The target is an ESAT-6-like protein from Propionibacteriaceae: MSDKSVDRAAMHKATQQIEAKHQQIHQLQTRLQGQMTDLASRWHGNASTAFQQGYGQFDTEFEKVKQGLDKIHTSLVETLREYGAREEENQATANQIAGLIG

The starting binder is a nanobody, numbered sequentially along its chain: QVQLQESGGGLVQAGGSLRLSCAASGSISSILAMDWDRQAPGKQRELVATIYLLDGTRYADSVKGRFTISRDNAKNTVYLQMNSLKPEDTAVYYCNAYTISPGVELYLYWGQGTQVTVSS

Predicted complex (target, then binder):
Amino acid sequence: MSDKSVDRAAMHKATQQIEAKHQQIHQLQTRLQGQMTDLASRWHGNASTAFQQGYGQFDTEFEKVKQGLDKIHTSLVETLREYGAREEENQATANQIAGLIG
Amino acid sequence: QVQLQESGGGLVQAGGSLRLSCAASGSISSILAMDWDRQAPGKQRELVATIYLLDGTRYADSVKGRFTISRDNAKNTVYLQMNSLKPEDTAVYYCNAYTISPGVELYLYWGQGTQVTVSS
Repeated sequence: MSDKSVDRAAMHKATQQIEAKHQQIHQLQTRLQGQMTDLASRWHGNASTAFQQGYGQFDTEFEKVKQGLDKIHTSLVETLREYGAREEENQATANQIAGLIG
Repeated sequence: QVQLQESGGGLVQAGGSLRLSCAASGSISSILAMDWDRQAPGKQRELVATIYLLDGTRYADSVKGRFTISRDNAKNTVYLQMNSLKPEDTAVYYCNAYTISPGVELYLYWGQGTQVTVSS
């Protein structure tokens, strides 16, 4: 039965998409922060202050989304672990096994 | 293939602190999580701490509040800060890495281990 390998493939793809989206959201957030800092240096007054306060609240939502993606990613990795892993020979382990098979 | 090298073990008095390091090399882009495990003589290996790719962490109940796992991505190194050490923490500590291949196979790579001995 290969249903576990199909599940692993789907979960691996999801972890990759989450990693990529997390990075894209972080990059967008950083770019917007820079643009808003630049705007604040050029635009003053009560309307600018109100806009910056609204942007600050919006920026907090970026952080919440990134934290949510981290939690989902962690959960997917733990689910992948439940499917088991092949232990790979590292250099030290391979040497020990080769010495025993004589 | 991923290669792991632990360091920082040694002899320390109860109540003391140690910091273990695990440097990763090779195909490290495939790593999803890294663990610290430990094995005391005559006992089963146990999971101590895990750090995930996006920096989530988890700990065994027996070490929670005393041990902290962290990562320096620039050095590809994971750390285990161990505070308030007790004699029951005496064990060989292993770093391991969970990876996934392009063929969607999960692999577990182990370091050689570093001895931690806590004297009473």

All structures and effects on binding described here come from computation, and none has been measured.

## Three positions in CDR3

What do I100T, V104M and Y107K do together? The binder's I100 rests on the target's H12, V104 contacts R8 and A9, with a backbone hydrogen bond to R8, and Y107 lies against E88. The variant ranks worse than the starting design. It cannot be placed reliably on the target, so the cause is unclear.

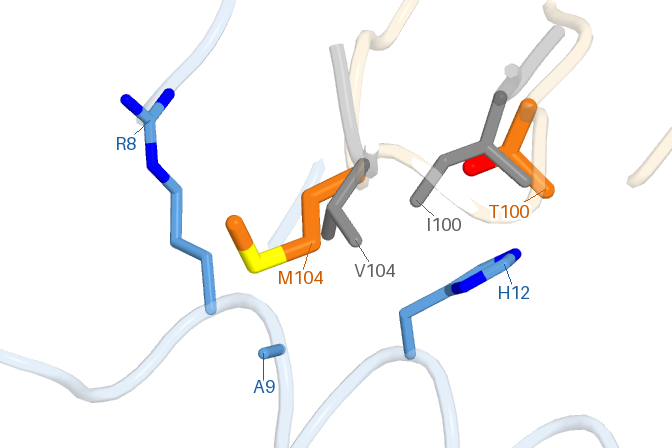
V104M and I100T near the target's R8, A9 and H12, with old side chains gray, new ones orange and target residues blue. Each close-up shows one of several predicted models, with close polar atoms joined by dashes; the discussion ignores those that don't recur across predictions.

## Charges in CDR2

How does CDR2 take T50L, Y52E and L54K? T50 grazes the target's R81, Y52 covers T74, V77 and E78 and hydrogen-bonds to E78, and L54 sits against H22, D70 and H73. Predicted affinity is lower, and the pose is uncertain. A glutamate at 52 would probably repel the target's E78.

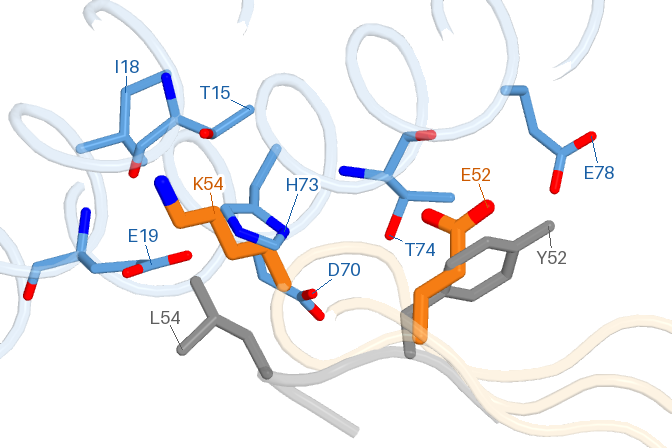
Y52E and L54K overlaid on the earlier pose, near the target's E19, D70, H73, T74 and E78.

## An amide and an isomer

What about A33N with L54I? A33 only brushes the target's V77 and R81, while L54 meets H22, D70 and H73. The pair underperforms in silico, with no dependable binding mode. Isoleucine branches closer to the backbone than leucine and may fit differently, though A33N could also be responsible.

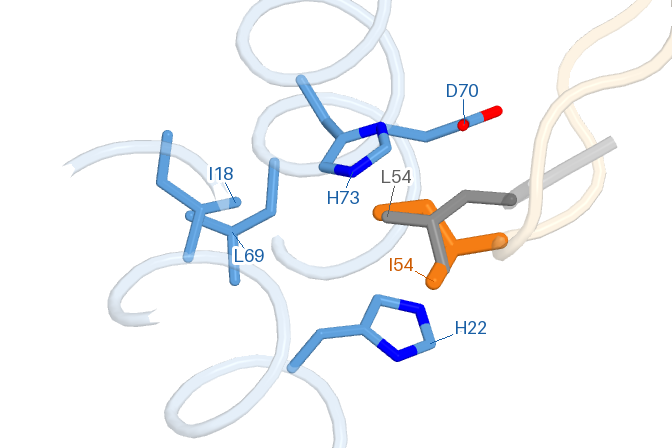
L54I beside the target's H22, D70 and H73.

## Serine and histidine

Where do Y52S and D55H lead? Y52 spans the target's T74, V77 and E78, and D55 has no lasting contact. The change is computed to be unfavorable, leaving the binder's position unresolved. Serine is probably too short to cover the surface that tyrosine does.

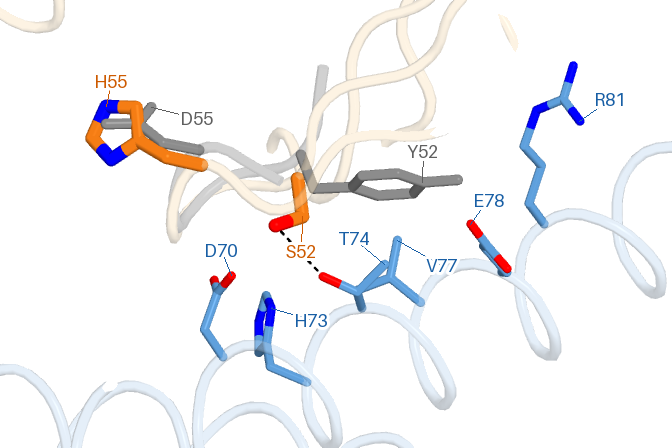
Y52S and D55H with the target's D70, T74, V77 and E78.

## Smaller residues in CDR3

How do V104A, Y107S and L108D fare? V104 engages the target's R8 and A9, Y107 leans on E88, and L108 skims A85 and E88. This variant ranks worse. Without a trustworthy pose, the loss cannot be traced to any one mutation.

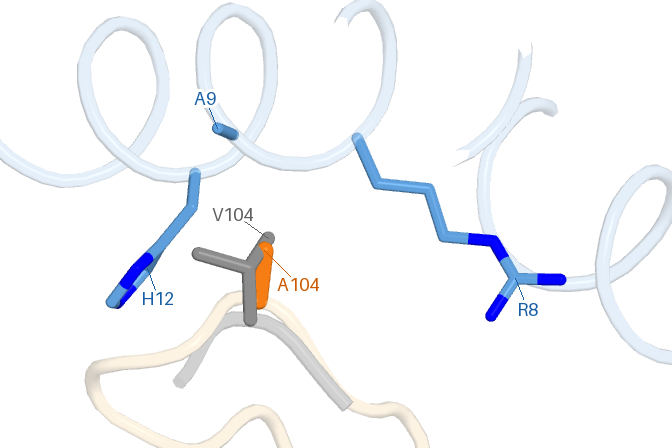
V104A next to the target's R8, A9 and H12.

## One change in each loop

What follows from L32K, G56Y and Y98F? L32 touches the target's V77, G56 is only just in reach of D70 and T74, and Y98 lies on R81 and A85. Predicted affinity is far higher, making this the best design so far.

K32 keeps the V77 contact and forms a salt bridge with the target's E19. Y56 rests on K71 and T74, with a backbone hydrogen bond to D70, and F98 settles against V77, L80 and R81. The binder's I100 also reaches L80, and V104 reaches H12. Charge pairing and better hydrophobic coverage plausibly contribute, but the three mutations share the credit.

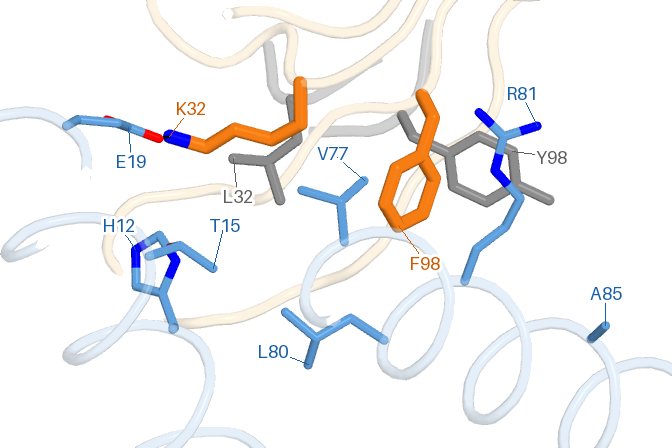
Y98F and L32K among the target's E19, V77, L80 and R81.

## Three hydrophobic replacements

With those mutations carried forward, what do K32L, Y52F and F98V do? K32 pairs with the target's E19, Y52 hydrogen-bonds to E78, and F98 covers V77, L80 and R81. The variant ranks far worse and has no reliable pose. Leucine cannot form the salt bridge, phenylalanine lacks the hydroxyl and valine has less reach, any of which could matter.

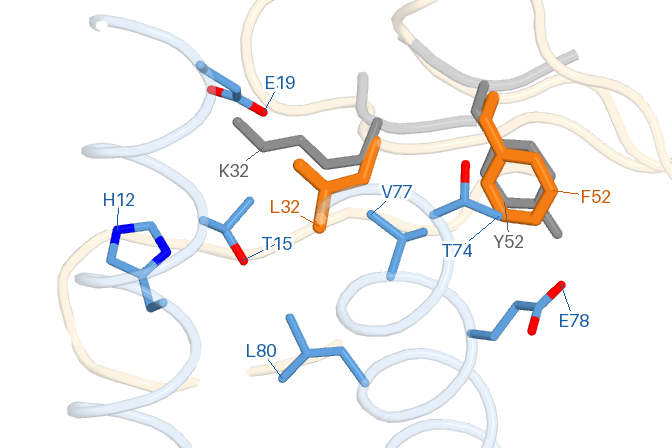
Y52F and K32L near the target's E19, T74, V77 and E78.

## Proline and two serines

What is the effect of Y52P, F98S and V104S? Y52 and F98 cover the target's helix from T74 to R81, while V104 touches R8, A9 and H12. The combination underperforms in silico. P52 and S98 merely graze T74 and R81, respectively, and Y56 loses its bond to D70. S104 hydrogen-bonds to H12 and the binder's R58 pairs with E78, but these gains apparently cannot replace the aromatic rings.

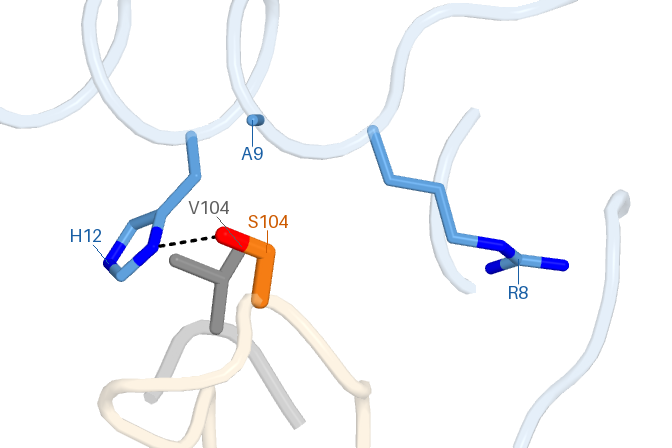
V104S by the target's R8, A9 and H12, with the old binder overlaid on the new pose.

## Rearranging the rings

How does the binder respond to Y56N, F98W and L106Y? Y56 contacts the target's D70, K71 and T74, F98 covers V77, L80 and R81, and L106 touches R8. Predicted affinity is about the same, so the mutations are not kept. N56 hydrogen-bonds to T74, W98 retains the contacts of F98, and Y106 extends to L80 and G84, while I100 loses L80. Position 98 seems to have room for a larger ring.

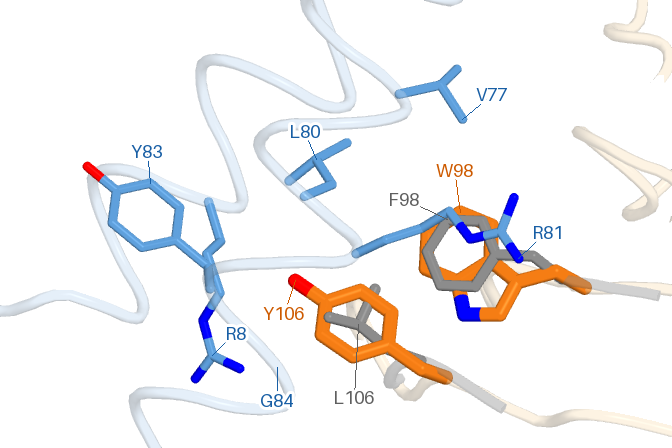
F98W and L106Y against the target's R8, V77, L80, R81 and G84.

## Two valines and a proline

What comes of Y56V, I100V and L106P? Y56 sits by the target's D70, K71 and T74, I100 touches H12 and L80, and L106 rests on R8. The set is computed to be strongly unfavorable. V56 meets D70 and T74 and V100 keeps its partners, but P106 hardly reaches R8, and V104 loses R8, A9 and H12. Proline may distort CDR3, outweighing new salt bridges from the binder's R58 to E78 and E105 to R8.

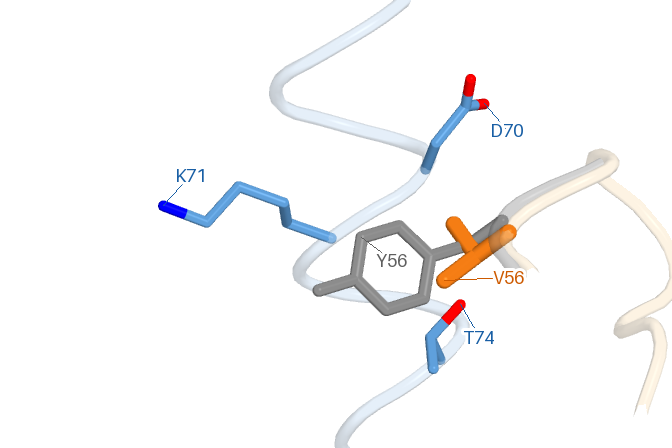
Y56V beside the target's D70, K71 and T74.

## Glutamine and two phenylalanines

What do Y52Q, Y56F and I100F bring? Y52 hydrogen-bonds to the target's E78, Y56 lies on K71 and T74, and I100 contacts H12 and L80. The variant ranks far worse, with no clear placement on the target. Glutamine can hydrogen-bond but lacks tyrosine's flat face, which may be part of the problem.

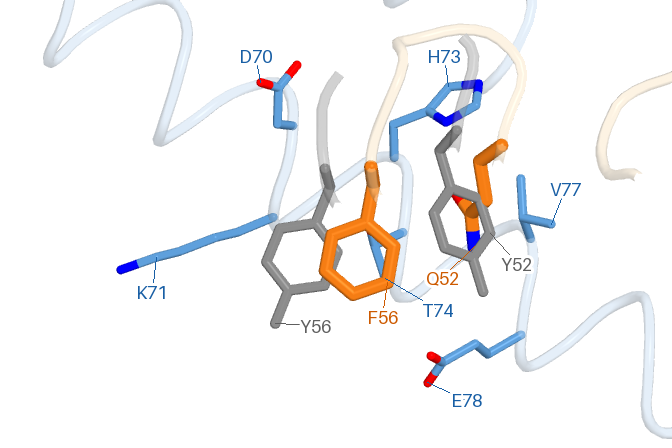
Y52Q and Y56F along the target's K71, T74, V77 and E78.

## Valine and alanine

What if Y56V comes with P102A? Y56 engages the target's D70, K71 and T74, whereas P102 has no stable partner. The ranking is essentially unchanged, and neither mutation is kept. V56 touches D70 and T74, A102 stays clear of the target, and the binder's R58 pairs with E78. Position 56 looks tolerant, which points suspicion in the previous Y56V variant toward its CDR3 mutations.

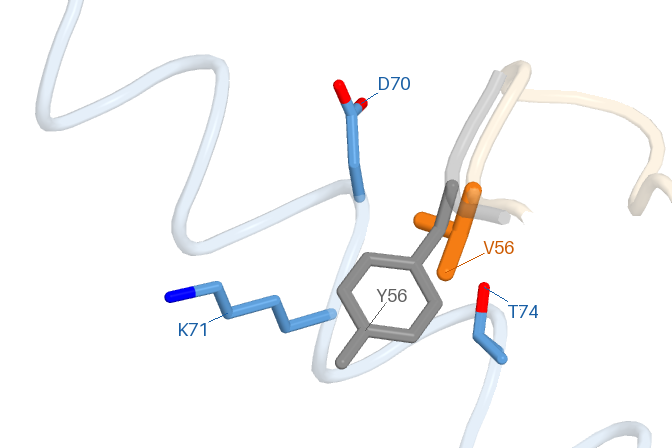
Y56V with the target's D70, K71 and T74.

## Shifting the charge

How do D35Q and Y52R play out? D35 forms a salt bridge with the target's R81, and Y52 covers T74, V77 and E78. Predicted affinity is much lower, and the pose is unresolved. Arginine could in principle pair with E78, but giving up both the ring and the acid facing R81 probably costs more.

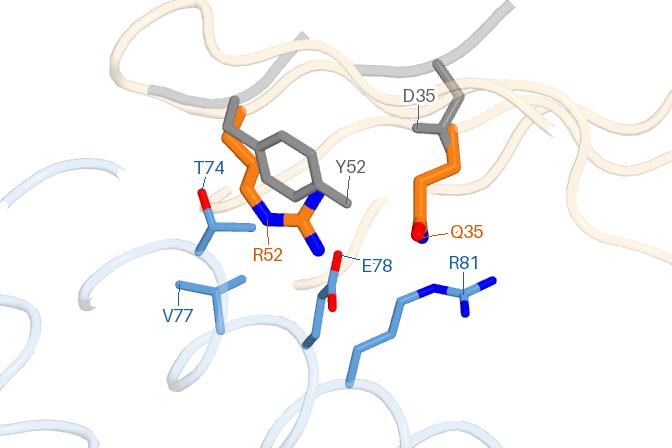
Y52R and D35Q near the target's T74, V77, E78 and R81.

## Alanine and aspartate

What do V104A and L108D do as a pair? V104 contacts the target's R8, A9 and H12, while L108 now has no steady partner. The variant outperforms in silico and becomes the best design so far.

A104 touches H12 and makes a backbone hydrogen bond to R8, and D108 forms a salt bridge with R81. The binder's N96 also hydrogen-bonds to R81, and R58 pairs with E78. Surrounding the target's arginine with acidic and polar partners likely helps. Both mutations appeared earlier in a variant that ranked worse, so either Y107S or the starting background presumably made the difference.

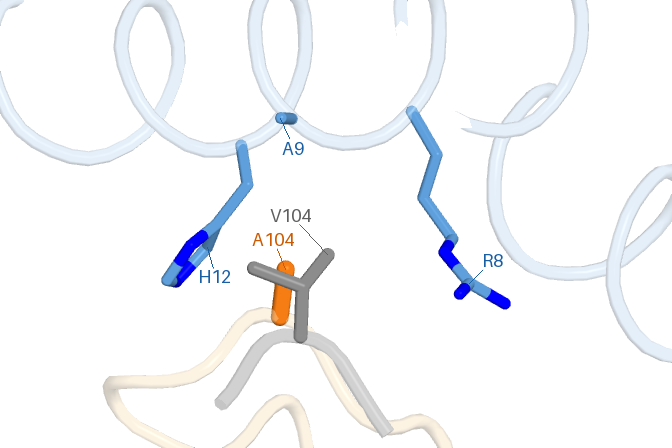
V104A facing the target's R8, A9 and H12.

## Isoleucine and arginine

From this new base, where do L54I and A104R lead? L54 nestles against the target's H22, D70 and H73, and A104 contacts R8 and H12. The pair ranks far worse and yields no dependable pose. R104 would bring bulk and positive charge next to the target's R8, and L54I again accompanies a loss, so either could be responsible.

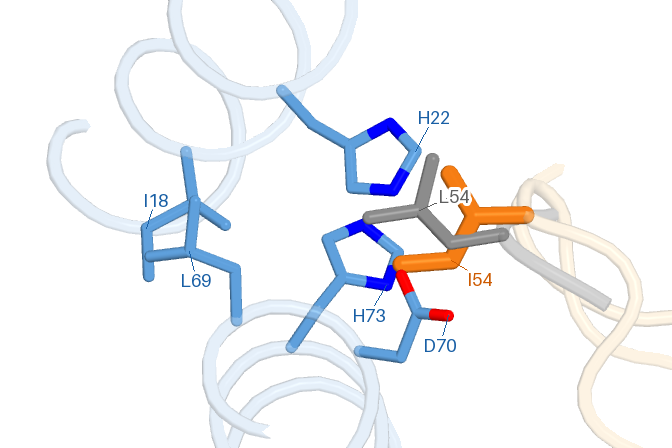
L54I among the target's H22, D70 and H73.

## Redistributing hydrophobic bulk

What happens with D55V, F98A and S101I? D55 brushes the target's D70, F98 lies on V77 and R81, and S101 grazes H12. The change is computed to be highly unfavorable, and the binder's placement is uncertain. Alanine probably leaves a gap, consistent with the losses when valine or serine occupies position 98.

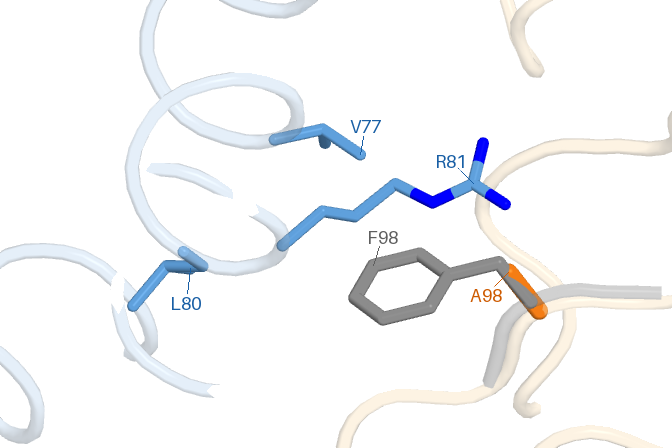
F98A opposite the target's V77, L80 and R81.

## Serine, asparagine and isoleucine

How do A33S, Y52N and L106I compare? A33 skims the target's R81, Y52 spans T74, V77 and E78, and L106 touches R8. The variant underperforms by a wide margin in silico. S33 still only skims R81, but N52 bonds to D70, Y56 shifts to H22, and I106 moves to L80 and G84, while A104 loses its bond to R8. The binder appears to slip, perhaps for lack of Y52.

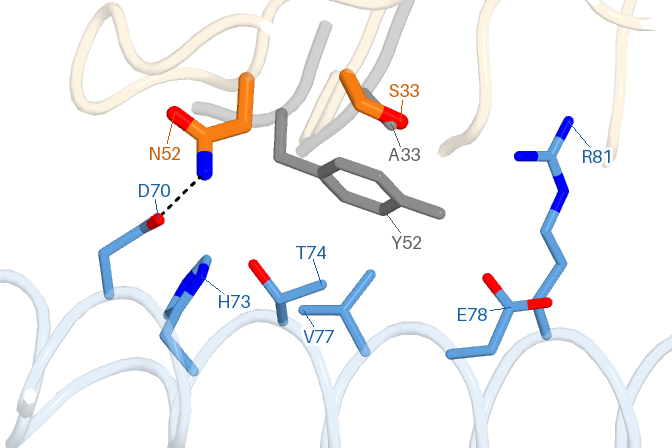
Y52N and A33S near the target's D70, T74, E78 and R81.

## Two rings and a charge reversal

What results from L53F, N96Y and E105K? L53 contacts the target's E19 and H73, N96 hydrogen-bonds to R81, and E105 has no persistent contact. Predicted affinity falls sharply. F53 keeps the same partners and K105 finds none, but Y96 scarcely reaches R81. The D108 and R58 salt bridges disappear, as does the bond from A104 to R8. A bulky residue at 96 may disrupt the polar contacts around R81.

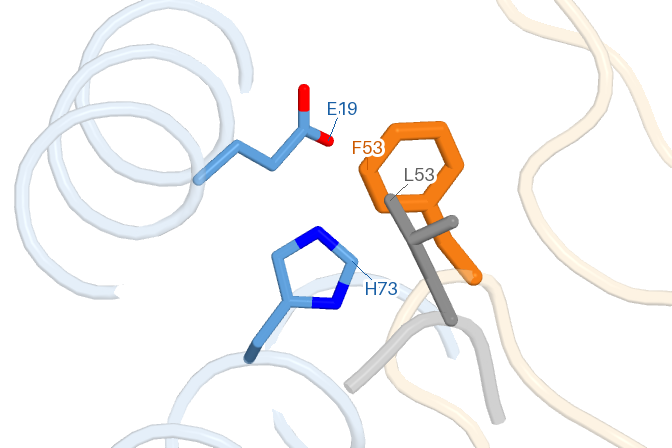
L53F against the target's E19 and H73.

## Glycine, valine and aspartate

What do D55G, I100V and S101D change? D55 lightly touches the target's D70, I100 rests on H12 and L80, and S101 brushes H12. This variant ranks better and is kept.

G55 and D101 remain marginal contacts, and V100 retains only H12. Meanwhile, F98 and L106 gain the target's L80, and A104 gains A9. Removing an acid near D70 may ease repulsion, and CDR3 may seat more snugly, but no mutation's contribution is isolated.

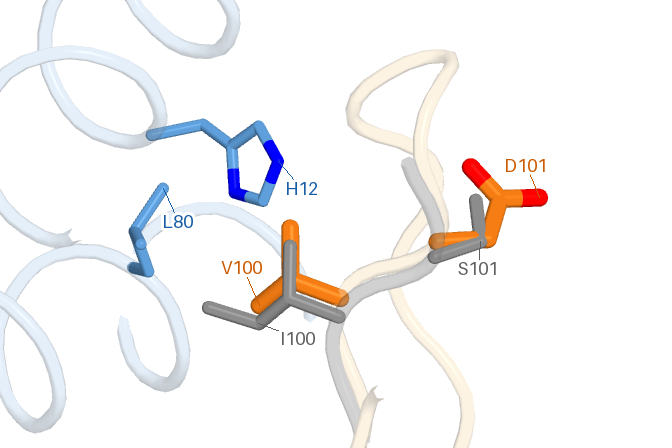
I100V and S101D near the target's H12 and L80.

## The resulting design

That last variant is the best overall, carrying L32K, D55G, G56Y, Y98F, I100V, S101D, V104A and L108D. It ranks far better than the start, with moderate confidence in its predicted interface.

Its sequence is: QVQLQESGGGLVQAGGSLRLSCAASGSISSIKAMDWDRQAPGKQRELVATIYLLGYTRYADSVKGRFTISRDNAKNTVYLQMNSLKPEDTAVYYCNAFTVDPGAELYDYWGQGTQVTVSS

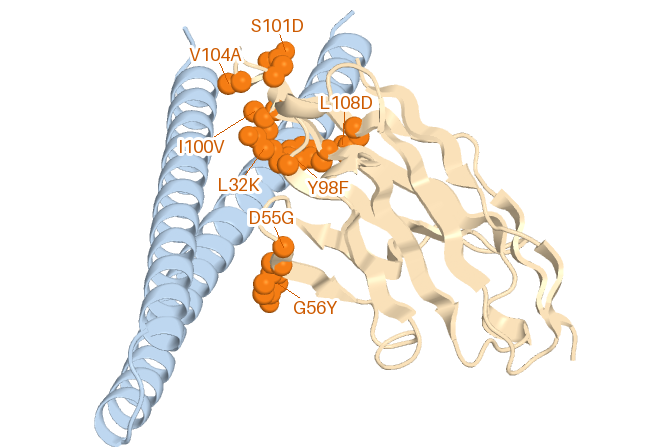
The final complex, with the target pale blue, the binder pale orange and side chains that differ from the start as orange spheres.

## What this target wants

The predictions favor aromatic coverage of the target's helix from T74 to R81, with tyrosine at binder position 52 and phenylalanine, or possibly tryptophan, at 98. Every variant replacing Y52 or L54, or putting a small residue at 98, ranks worse, although each carries other mutations too. L53 and L54 supply hydrophobic contact around the target's H73, while position 56 accepts tyrosine, valine or asparagine.

Around this core, the predictions favor complementary charges: binder K32 for the target's E19, R58 for E78, E105 for R8, and D35 and D108, supported by N96, for R81. Near the target's R8, A9 and H12, they favor compact side chains such as V100 and A104. Proline at 106, arginine at 104, tyrosine at 96 and loss of the acid at 35 each appear in a large predicted loss and are best avoided.